# Side-chain requirements of a minibinder against a bacterial UPF0033 protein

A tryptophan, the only one in its chain, is the most distinctive residue of the site examined here on a bacterial UPF0033 domain-containing protein. It belongs to a helical surface of both apolar and charged side chains, bordered by a loop that carries a cysteine and a proline.

Target sequence: MTEEQLDVKGLLCPMPVIRTQNRVKTLAAGQRLRVVGTDPGMLNDIPAWCRINGHRLVVAERNGGEIVVVMEVGLDG

Starting minibinder, 88 residues: SNIFEKFRKKGGKEMLEFMEKQLEKLRKMIENGELTEEKLSKMLREARKEMMKMAKKNNLDDDDFWKLWNFFLEKVEEILEEFEEKNR

Folding the sequences together gives this model.
């Protein structure tokens, strides 16, 4: 199962969530999305978005100057 | 929908009216050629601050707030998609 990547570096909250929302529309249940950005607000916003929309949060971490969130798309987007 | 009915019962009519006004403001910015990524981000951050104030005023819990906020962002995305299609 491949992991899609979405680059949202340089975007401020809430634009990373909007981009994530849009990309997930094209993904199937069980696919993973790796979102890479620079706004620390992603660590709150994207996990909350995943919880509300039934996606599984796999990783949410700061890696140097980047924020990385990985999710697995749920059945009921 | 179920989200609208739940929120209306919790006294959230004020927040739904606010969301509608923000979506109309977005449409006008697009029609006038004024929308930029920076202006959109700023408008949405300010809208979130106001919606959080309304949520506290109306005793909405965090999950209900996040559901309404995510619903609002879905509507924003729909408007942006409409704009891109019309400007092809």
């Amino acid at each position: 199962m491949t992991e899609e990547q979405l680059d949202v570096k340089g975007l401020l909250c809430p634009m990373p969530v909007i981009r994530t929302q849009n990309r997930v529309k094209t993904l199937a249940a069980g696919q993973r999305l790796r979102v890479v950005g620079t706004d620390p607000g992603m660590l709150n916003d994207i996990p909350a978005w995943c919880r509300i929309n039934g996606h599984r949060l796999v990783v949410a971490e700061r890696n140097g100057g980047e924020i990385v969130v990985v999710m697995e798309v749920g059945l009921d987007g | 929908s179920n989200i609208f009915e739940k929120f209306r019962k919790k006294g959230g009519k004020e927040m739904l009216e606010f969301m509608e006004k923000q979506l109309e403001k977005l449409r006008k910015m697009i029609e006038n050629g004024e929308l930029t990524e920076e202006k959109l981000s700023k408008m949405l951050r300010e809208a979130r601050k106001e919606m959080m104030k309304m949520a506290k005023k109306n005793n909405l819990d965090d999950d209900d707030f996040w559901k309404l906020w995510n619903f609002f962002l879905e509507k924003v995305e729909e408007i942006l998609e409409e704009f891109e299609e019309k400007n092809r």

All structures and effects described here come from computation, and none from experiment. Every substitution is in the binder, and each mutant is compared with its parent, the best design at that point.

## Helix 4 and the apolar centre of the site

Introduced into the starting binder, leucine 73 to lysine is a predicted setback for binding. The parent's Leu73, on helix 4, rests against target Val17 and Ile18, whereas the mutant cannot be placed reliably on the target. Burying a charge among these apolar side chains is the likely cost, and leucine stays.

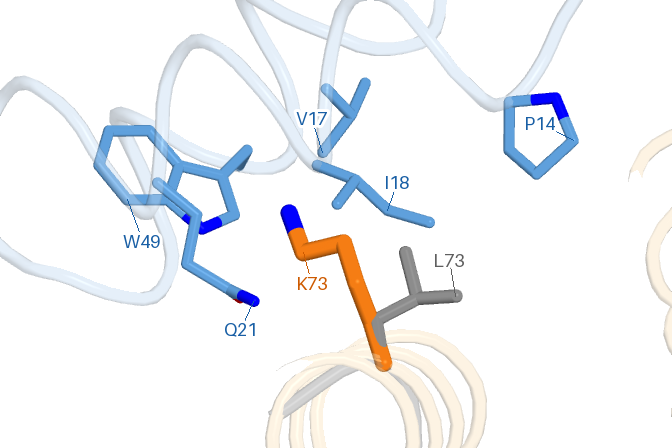
Leucine 73 to lysine, overlaid on the parent's pose, with the old side chain in gray, the new in orange, and target Pro14, Val17 and Ile18 among the residues in blue. Only one of the repeated predictions is pictured each time, with dashes for its possible hydrogen bonds; only those that persist from model to model count as bonds in the text.

Changing arginine 45 to glutamate, lysine 67 to glutamate and leucine 73 to arginine seems to hurt predicted binding. In the parent, Arg45 hydrogen-bonds to the backbone of target Cys13, and Lys67 lies against target Ile52. The mutant has no dependable binding mode and is dropped. A charge at position 73 is again suspect, although either charge reversal could contribute.

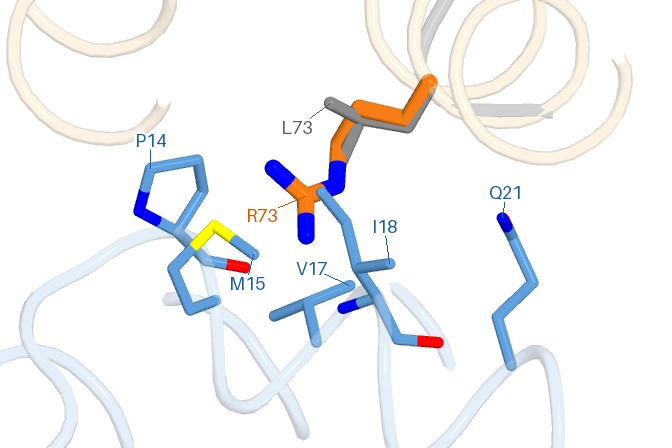
Leucine 73 to arginine, overlaid on the parent's pose, near target Pro14, Val17 and Ile18.

Asparagine 70 to phenylalanine is predicted to render the binder far more potent than its parent. Asn70 only grazes the target, whereas Phe70 settles against target Val17, Ala48, Trp49 and Ile52. The ring probably fills a hydrophobic recess that a small polar amide leaves vacant, outweighing the lost hydrogen bond from binder Ser41 to the backbone of target Cys13. This mutant becomes the parent.

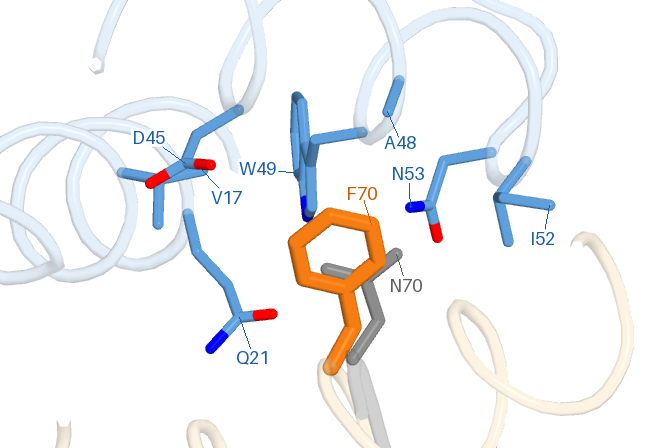
Asparagine 70 to phenylalanine, with target Val17, Ala48, Trp49 and Ile52.

## Helices 3 and 4 around the target loop

Assuming the binder acquires arginine 48 to lysine, the complex is expected to be about as stable as before. Either side chain reaches from helix 3 to form a salt bridge with target Asp45, so the form of the positive charge appears unimportant. Arginine is retained.

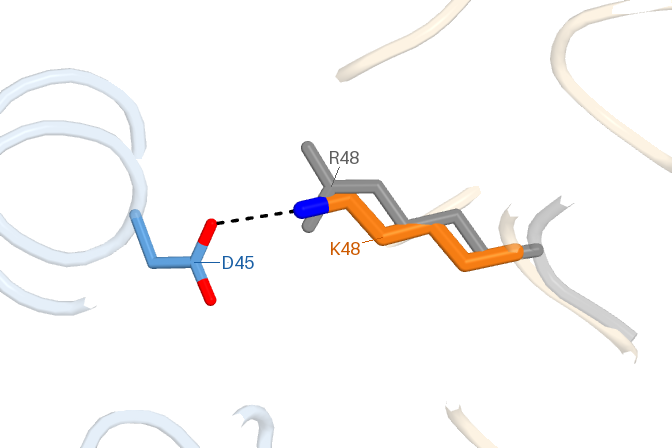
Arginine 48 to lysine, with target Asp45.

Introduced together, asparagine 32 to alanine, leucine 40 to alanine, serine 41 to alanine and tryptophan 66 to leucine are a predicted improvement for binding. Binder Ala40 and Ala41 preserve contact with target Met15, and Ala41 also reaches target Leu12. Binder Leu66 keeps target Ile52 but gives up Ala48, while position 32 remains outside the interface. Small apolar residues may let helix 3 sit more comfortably against the loop, though no single substitution can be credited. All four are carried forward.

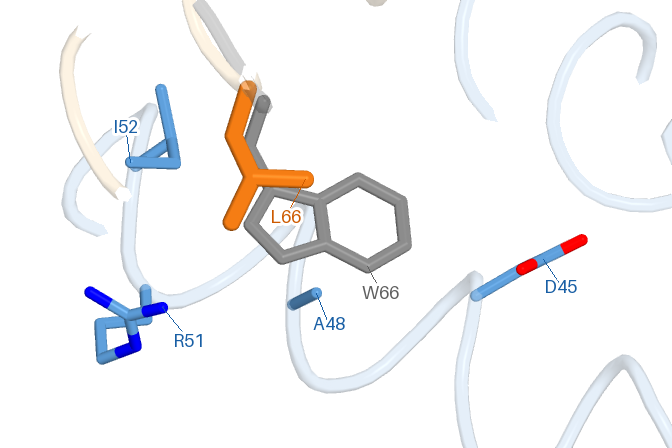
Tryptophan 66 to leucine, with target Asp45, Ala48, Arg51 and Ile52.

Changing alanine 41 to arginine, phenylalanine 70 to methionine, leucine 73 to lysine and glutamate 81 to valine seems to hurt modelled binding severely. No trustworthy complex emerges, so the parent stands. Its Glu81 only brushes target Asn22, but the other substitutions remove the ring beside target Trp49 and put charges where the parent meets target Leu12, Met15, Pro14 and Ile18. Disrupted apolar packing is the plausible cause.

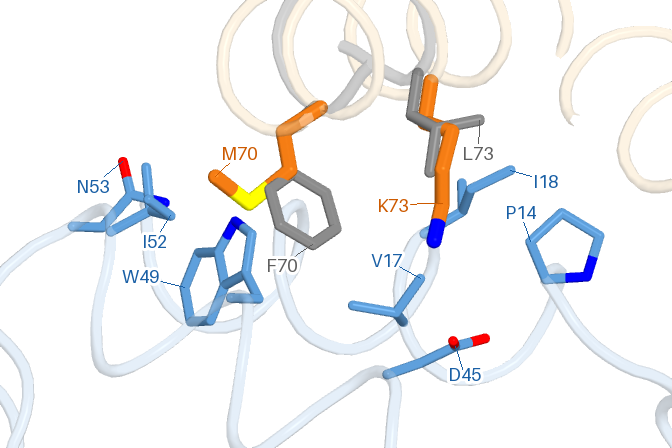
Phenylalanine 70 to methionine and leucine 73 to lysine, overlaid on the parent's pose, near target Pro14, Ile18, Trp49 and Ile52.

Alanine 40 to leucine, arginine 45 to histidine and leucine 73 to isoleucine may together render the binder, by prediction, far less potent. Binder Leu40 still meets target Met15, but the shorter His45 loses the hydrogen bond to target Cys13. The β-branched Ile73 keeps target Ile18 and loses Pro14, and binder Ala41 parts from target Leu12. A weakened hold on the loop apparently outweighs a new hydrogen bond from binder Glu77 to target Gln21, and the set is discarded.

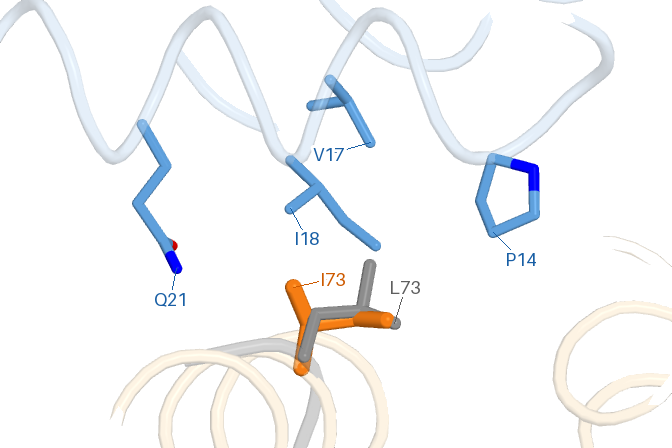
Leucine 73 to isoleucine, with target Pro14, Val17, Ile18 and Gln21.

## The polar rim and its apolar neighbours

Assuming the binder acquires glutamate 37 to aspartate, glutamate 38 to arginine and glutamate 77 to glycine, the complex is expected to be more stable. Binder Asp37 preserves the contact with target Leu11 and the salt bridge to target Arg19, while Arg38 skims target Leu12. Gly77 hydrogen-bonds to target Asn22 through its backbone but forfeits the glutamate's packing and its salt bridge to target Lys25. Binder Arg48 also loses target Asp45, and Phe70 loses target Val17. These contacts do not explain the gain, but the mutant becomes the parent.

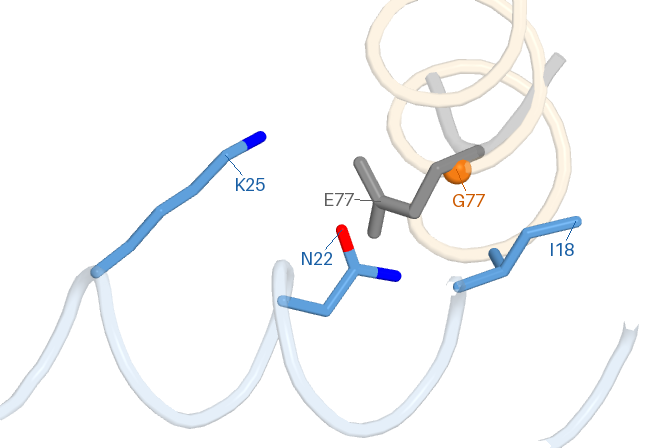
Glutamate 77 to glycine, with target Ile18, Asn22 and Lys25.

Introduced into this new parent, arginine 48 to lysine is a neutral change for predicted binding. Arg48 now has no persistent partner, and lysine only brushes target Asp45, so little seems to be at stake. The parent is unchanged.

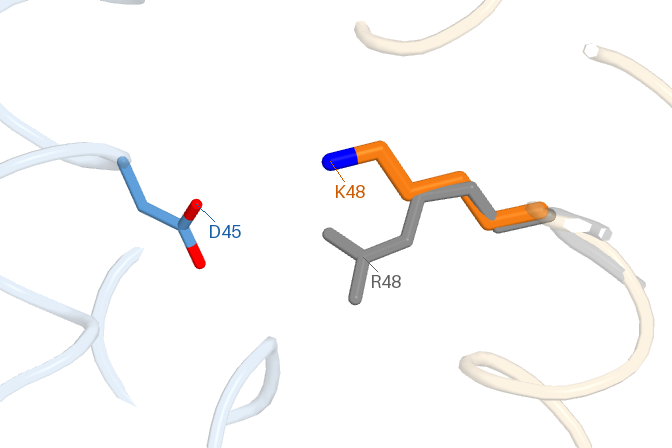
Arginine 48 to lysine, shown beside target Asp45.

Changing phenylalanine 70 to leucine, glutamate 74 to threonine and glutamate 84 to tyrosine seems to hurt computed binding. Binder Leu70 retains target Trp49 and Ile52 but not Ala48, and Thr74 replaces packing against target Gln21 with a hydrogen bond. Tyr84 leans on target Arg19 without the former salt bridge, and binder Asp63 loses target Ile52. A less completely filled recess and the missing charge pair could each be responsible. None of the substitutions is kept.

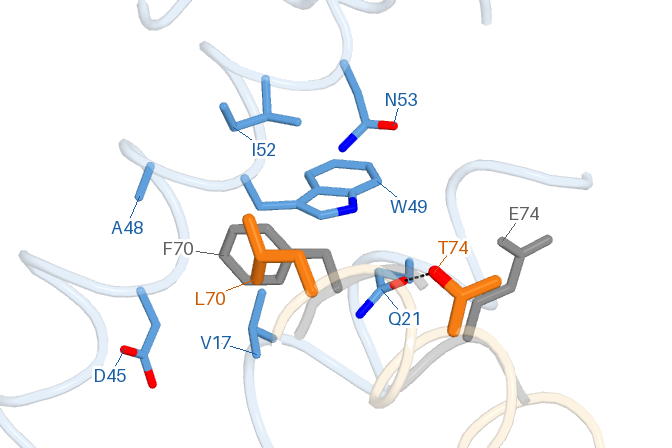
Phenylalanine 70 to leucine and glutamate 74 to threonine, with target Gln21, Ala48, Trp49 and Ile52.

Alanine 40 to leucine, aspartate 63 to glutamate, lysine 67 to glutamine and glutamate 81 to glutamine are predicted to render the binder less potent. The first three still reach target Met15, Arg51 and Ile52, respectively, while Gln81 loosens from target Asn22. Helix 4 gains packing against target Val17 and Ile18, but on helix 3, Asp37 loses target Leu11 and Arg19, and Ala41 loses target Met15. The larger residue at position 40 may prop that helix away, although its effect is not isolated. The parent is retained.

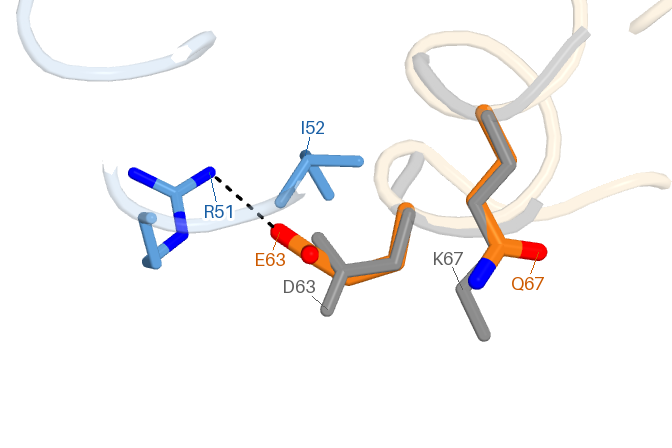
Aspartate 63 to glutamate and lysine 67 to glutamine, with target Arg51 and Ile52.

Should the binder acquire leucine 44 to tyrosine, the modelled complex will be far less stable. Both side chains lie against target Pro14. With tyrosine, however, binder Asp37 separates from target Leu11 and Arg19, and Ala40 from target Met15, which binder Leu80 now contacts. The ring is probably too bulky for this position and displaces the adjoining part of helix 3. Leucine stays.

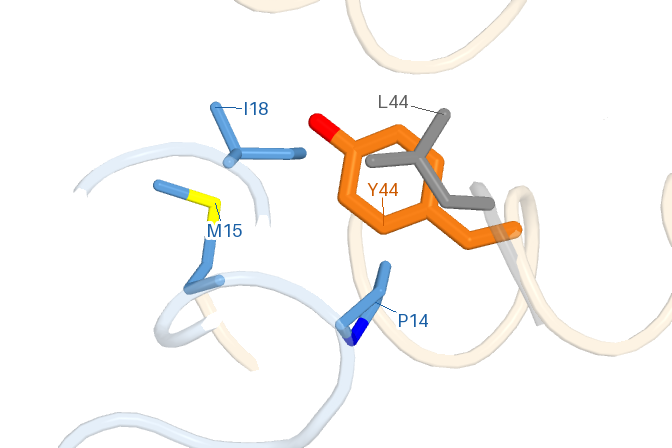
Leucine 44 to tyrosine, with target Pro14, Met15 and Ile18.

Introduced alone, glutamate 81 to asparagine is predicted to be neutral for binding. The shorter side chain scarcely reaches target Asn22, against which the glutamate rests, while binder Glu74 gains packing and a salt bridge with target Lys25. These shifts may offset each other, and the substitution is not adopted.

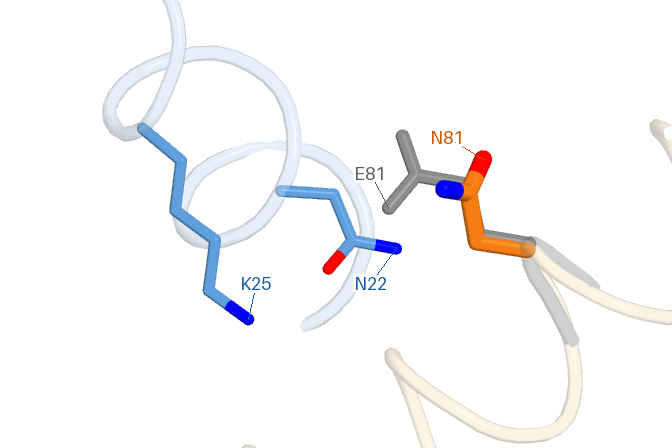
Glutamate 81 to asparagine, with target Asn22 and Lys25.

## The outer surface and the edges of the interface

Changing glutamate 5 to arginine, asparagine 58 to alanine and phenylalanine 71 to tyrosine seems to do essentially nothing to predicted binding. These positions, on helices 1, 3 and 4, make no lasting contact with the target before or after, which fits the outcome. The parent remains.

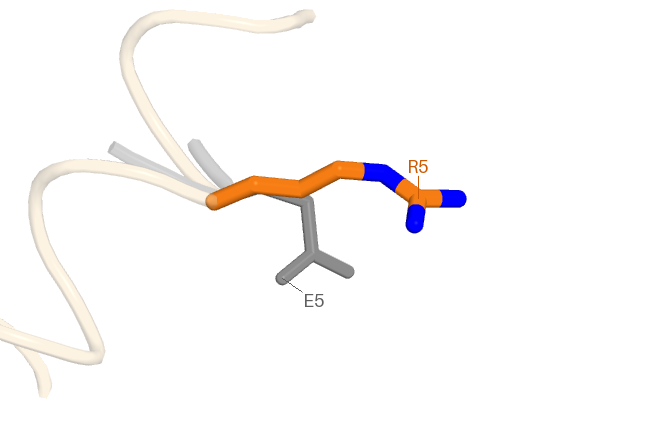
Glutamate 5 to arginine, with no target residue near enough to be drawn.

Aspartate 63 to isoleucine, lysine 67 to alanine, glycine 77 to serine and leucine 80 to isoleucine may render the binder less potent, according to the prediction. Binder Ile63 cannot form the salt bridge to target Arg51, and both it and Ala67 only graze target Ile52. Ser77 lacks the backbone hydrogen bond to target Asn22, while position 80 remains marginal. Several small losses probably accumulate, even though binder Phe70 regains target Val17, and the mutant is set aside.

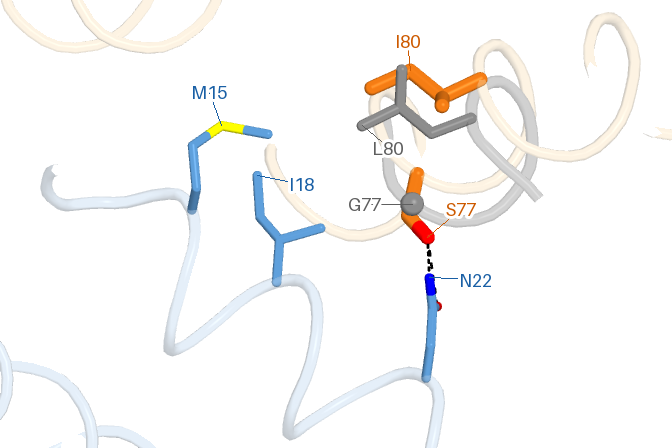
Glycine 77 to serine and leucine 80 to isoleucine, with target Met15, Ile18 and Asn22.

Assuming the binder acquires aspartate 37 to methionine, arginine 45 to leucine, lysine 67 to phenylalanine and valine 76 to tryptophan, the complex is expected to be far less stable. Binder Met37 and Leu45 abandon target Leu11, Arg19 and Cys13, and Ala40 and Ala41 lose their packing too. On helix 4, Phe67 keeps target Ile52 and Phe70 recovers target Val17, but Trp76 finds no partner. Added hydrophobicity apparently cannot replace the polar anchors of helix 3, and the parent stands.

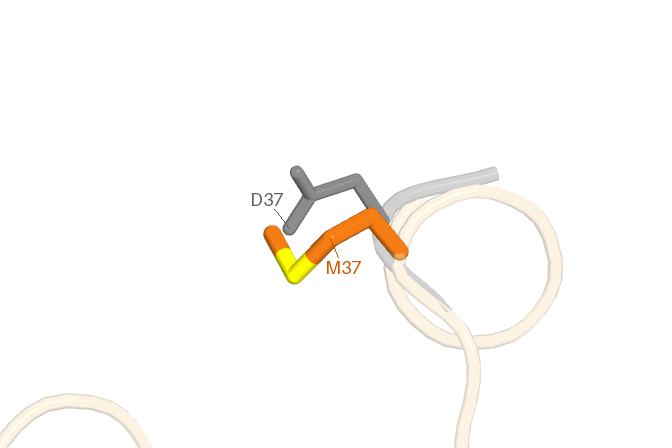
Aspartate 37 to methionine, with the parent overlaid on the mutant's pose and no target residue near enough to be drawn.

## The recess beside target Trp49

Introduced together, leucine 44 to phenylalanine, phenylalanine 70 to asparagine, leucine 73 to methionine and glutamate 81 to glutamine are a large predicted setback for binding. In the parent, these positions cover target Pro14, Ile18, Asn22 and the recess, whereas the mutant yields no reliable arrangement and is dropped. Removing the ring at position 70 and adding one at 44 are both plausible causes, given the earlier single substitutions.

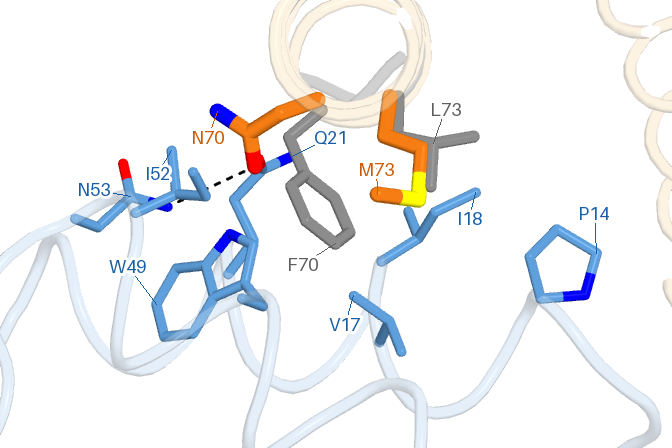
Phenylalanine 70 to asparagine and leucine 73 to methionine, with target Pro14, Ile18, Trp49 and Ile52.

Changing aspartate 63 to threonine, phenylalanine 70 to tyrosine, glutamate 78 to aspartate and glutamate 81 to lysine seems to leave predicted binding about where it is. Binder Tyr70 keeps the aromatic packing, adds target Val17 and hydrogen-bonds to the side chain and backbone of target Asp45. Binder Asp78 and Glu74 form salt bridges with target Lys25. Against this, Thr63 loses the salt bridge to target Arg51, and Lys81 only skims target Asn22. Gains and losses may cancel, and the parent is kept.

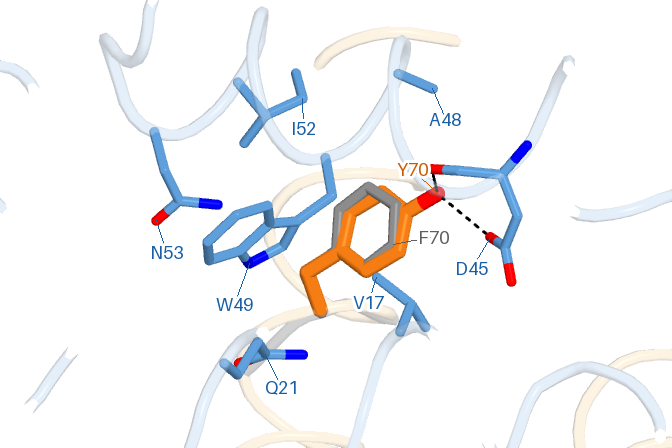
Phenylalanine 70 to tyrosine, with target Val17, Asp45, Ala48, Trp49 and Ile52.

## The interface as a whole

The best design combines phenylalanine 70 with alanines 32, 40 and 41, leucine 66, aspartate 37, arginine 38 and glycine 77. It is predicted to bind far better than the starting design, and its interface is modelled with confidence.

Final sequence: SNIFEKFRKKGGKEMLEFMEKQLEKLRKMIEAGELTDRKAAKMLREARKEMMKMAKKNNLDDDDFLKLWFFFLEKVGEILEEFEEKNR

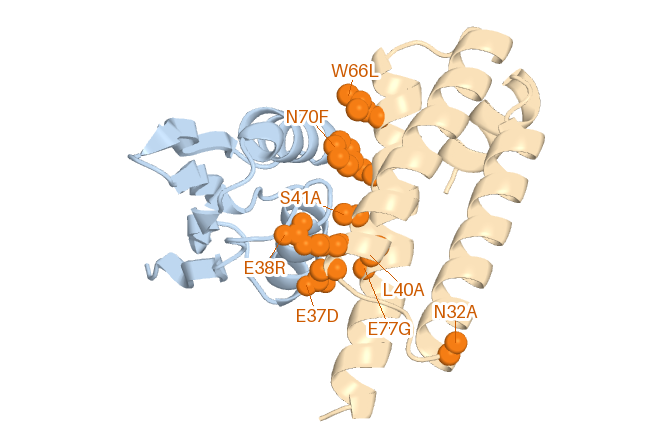
The final complex, with the target in pale blue, the binder in pale orange and the side chains that differ from the start as orange spheres.

The predictions most clearly favor an aromatic ring at binder position 70, set against target Ala48, Trp49 and Ile52. Phenylalanine is supported by a single substitution, and tyrosine is tolerated in combination. Beside it, they favor leucine at binder positions 44 and 73, covering target Pro14 and Ile18.

On helix 3, the favored pattern is an acidic residue at 37 for target Arg19, alanines at 40 and 41 against target Met15 and Leu12, and arginine at 45 for the backbone of target Cys13, although this evidence comes from combined substitutions. Binder Asp63 and Glu84 complement target Arg51 and Arg19 with less certain benefit, while positions 48 and 81 accept modest changes. The predictions argue against a positive charge at 73, an aromatic ring at 44, a small polar residue at 70, and combinations that pull helix 3 away from the target loop.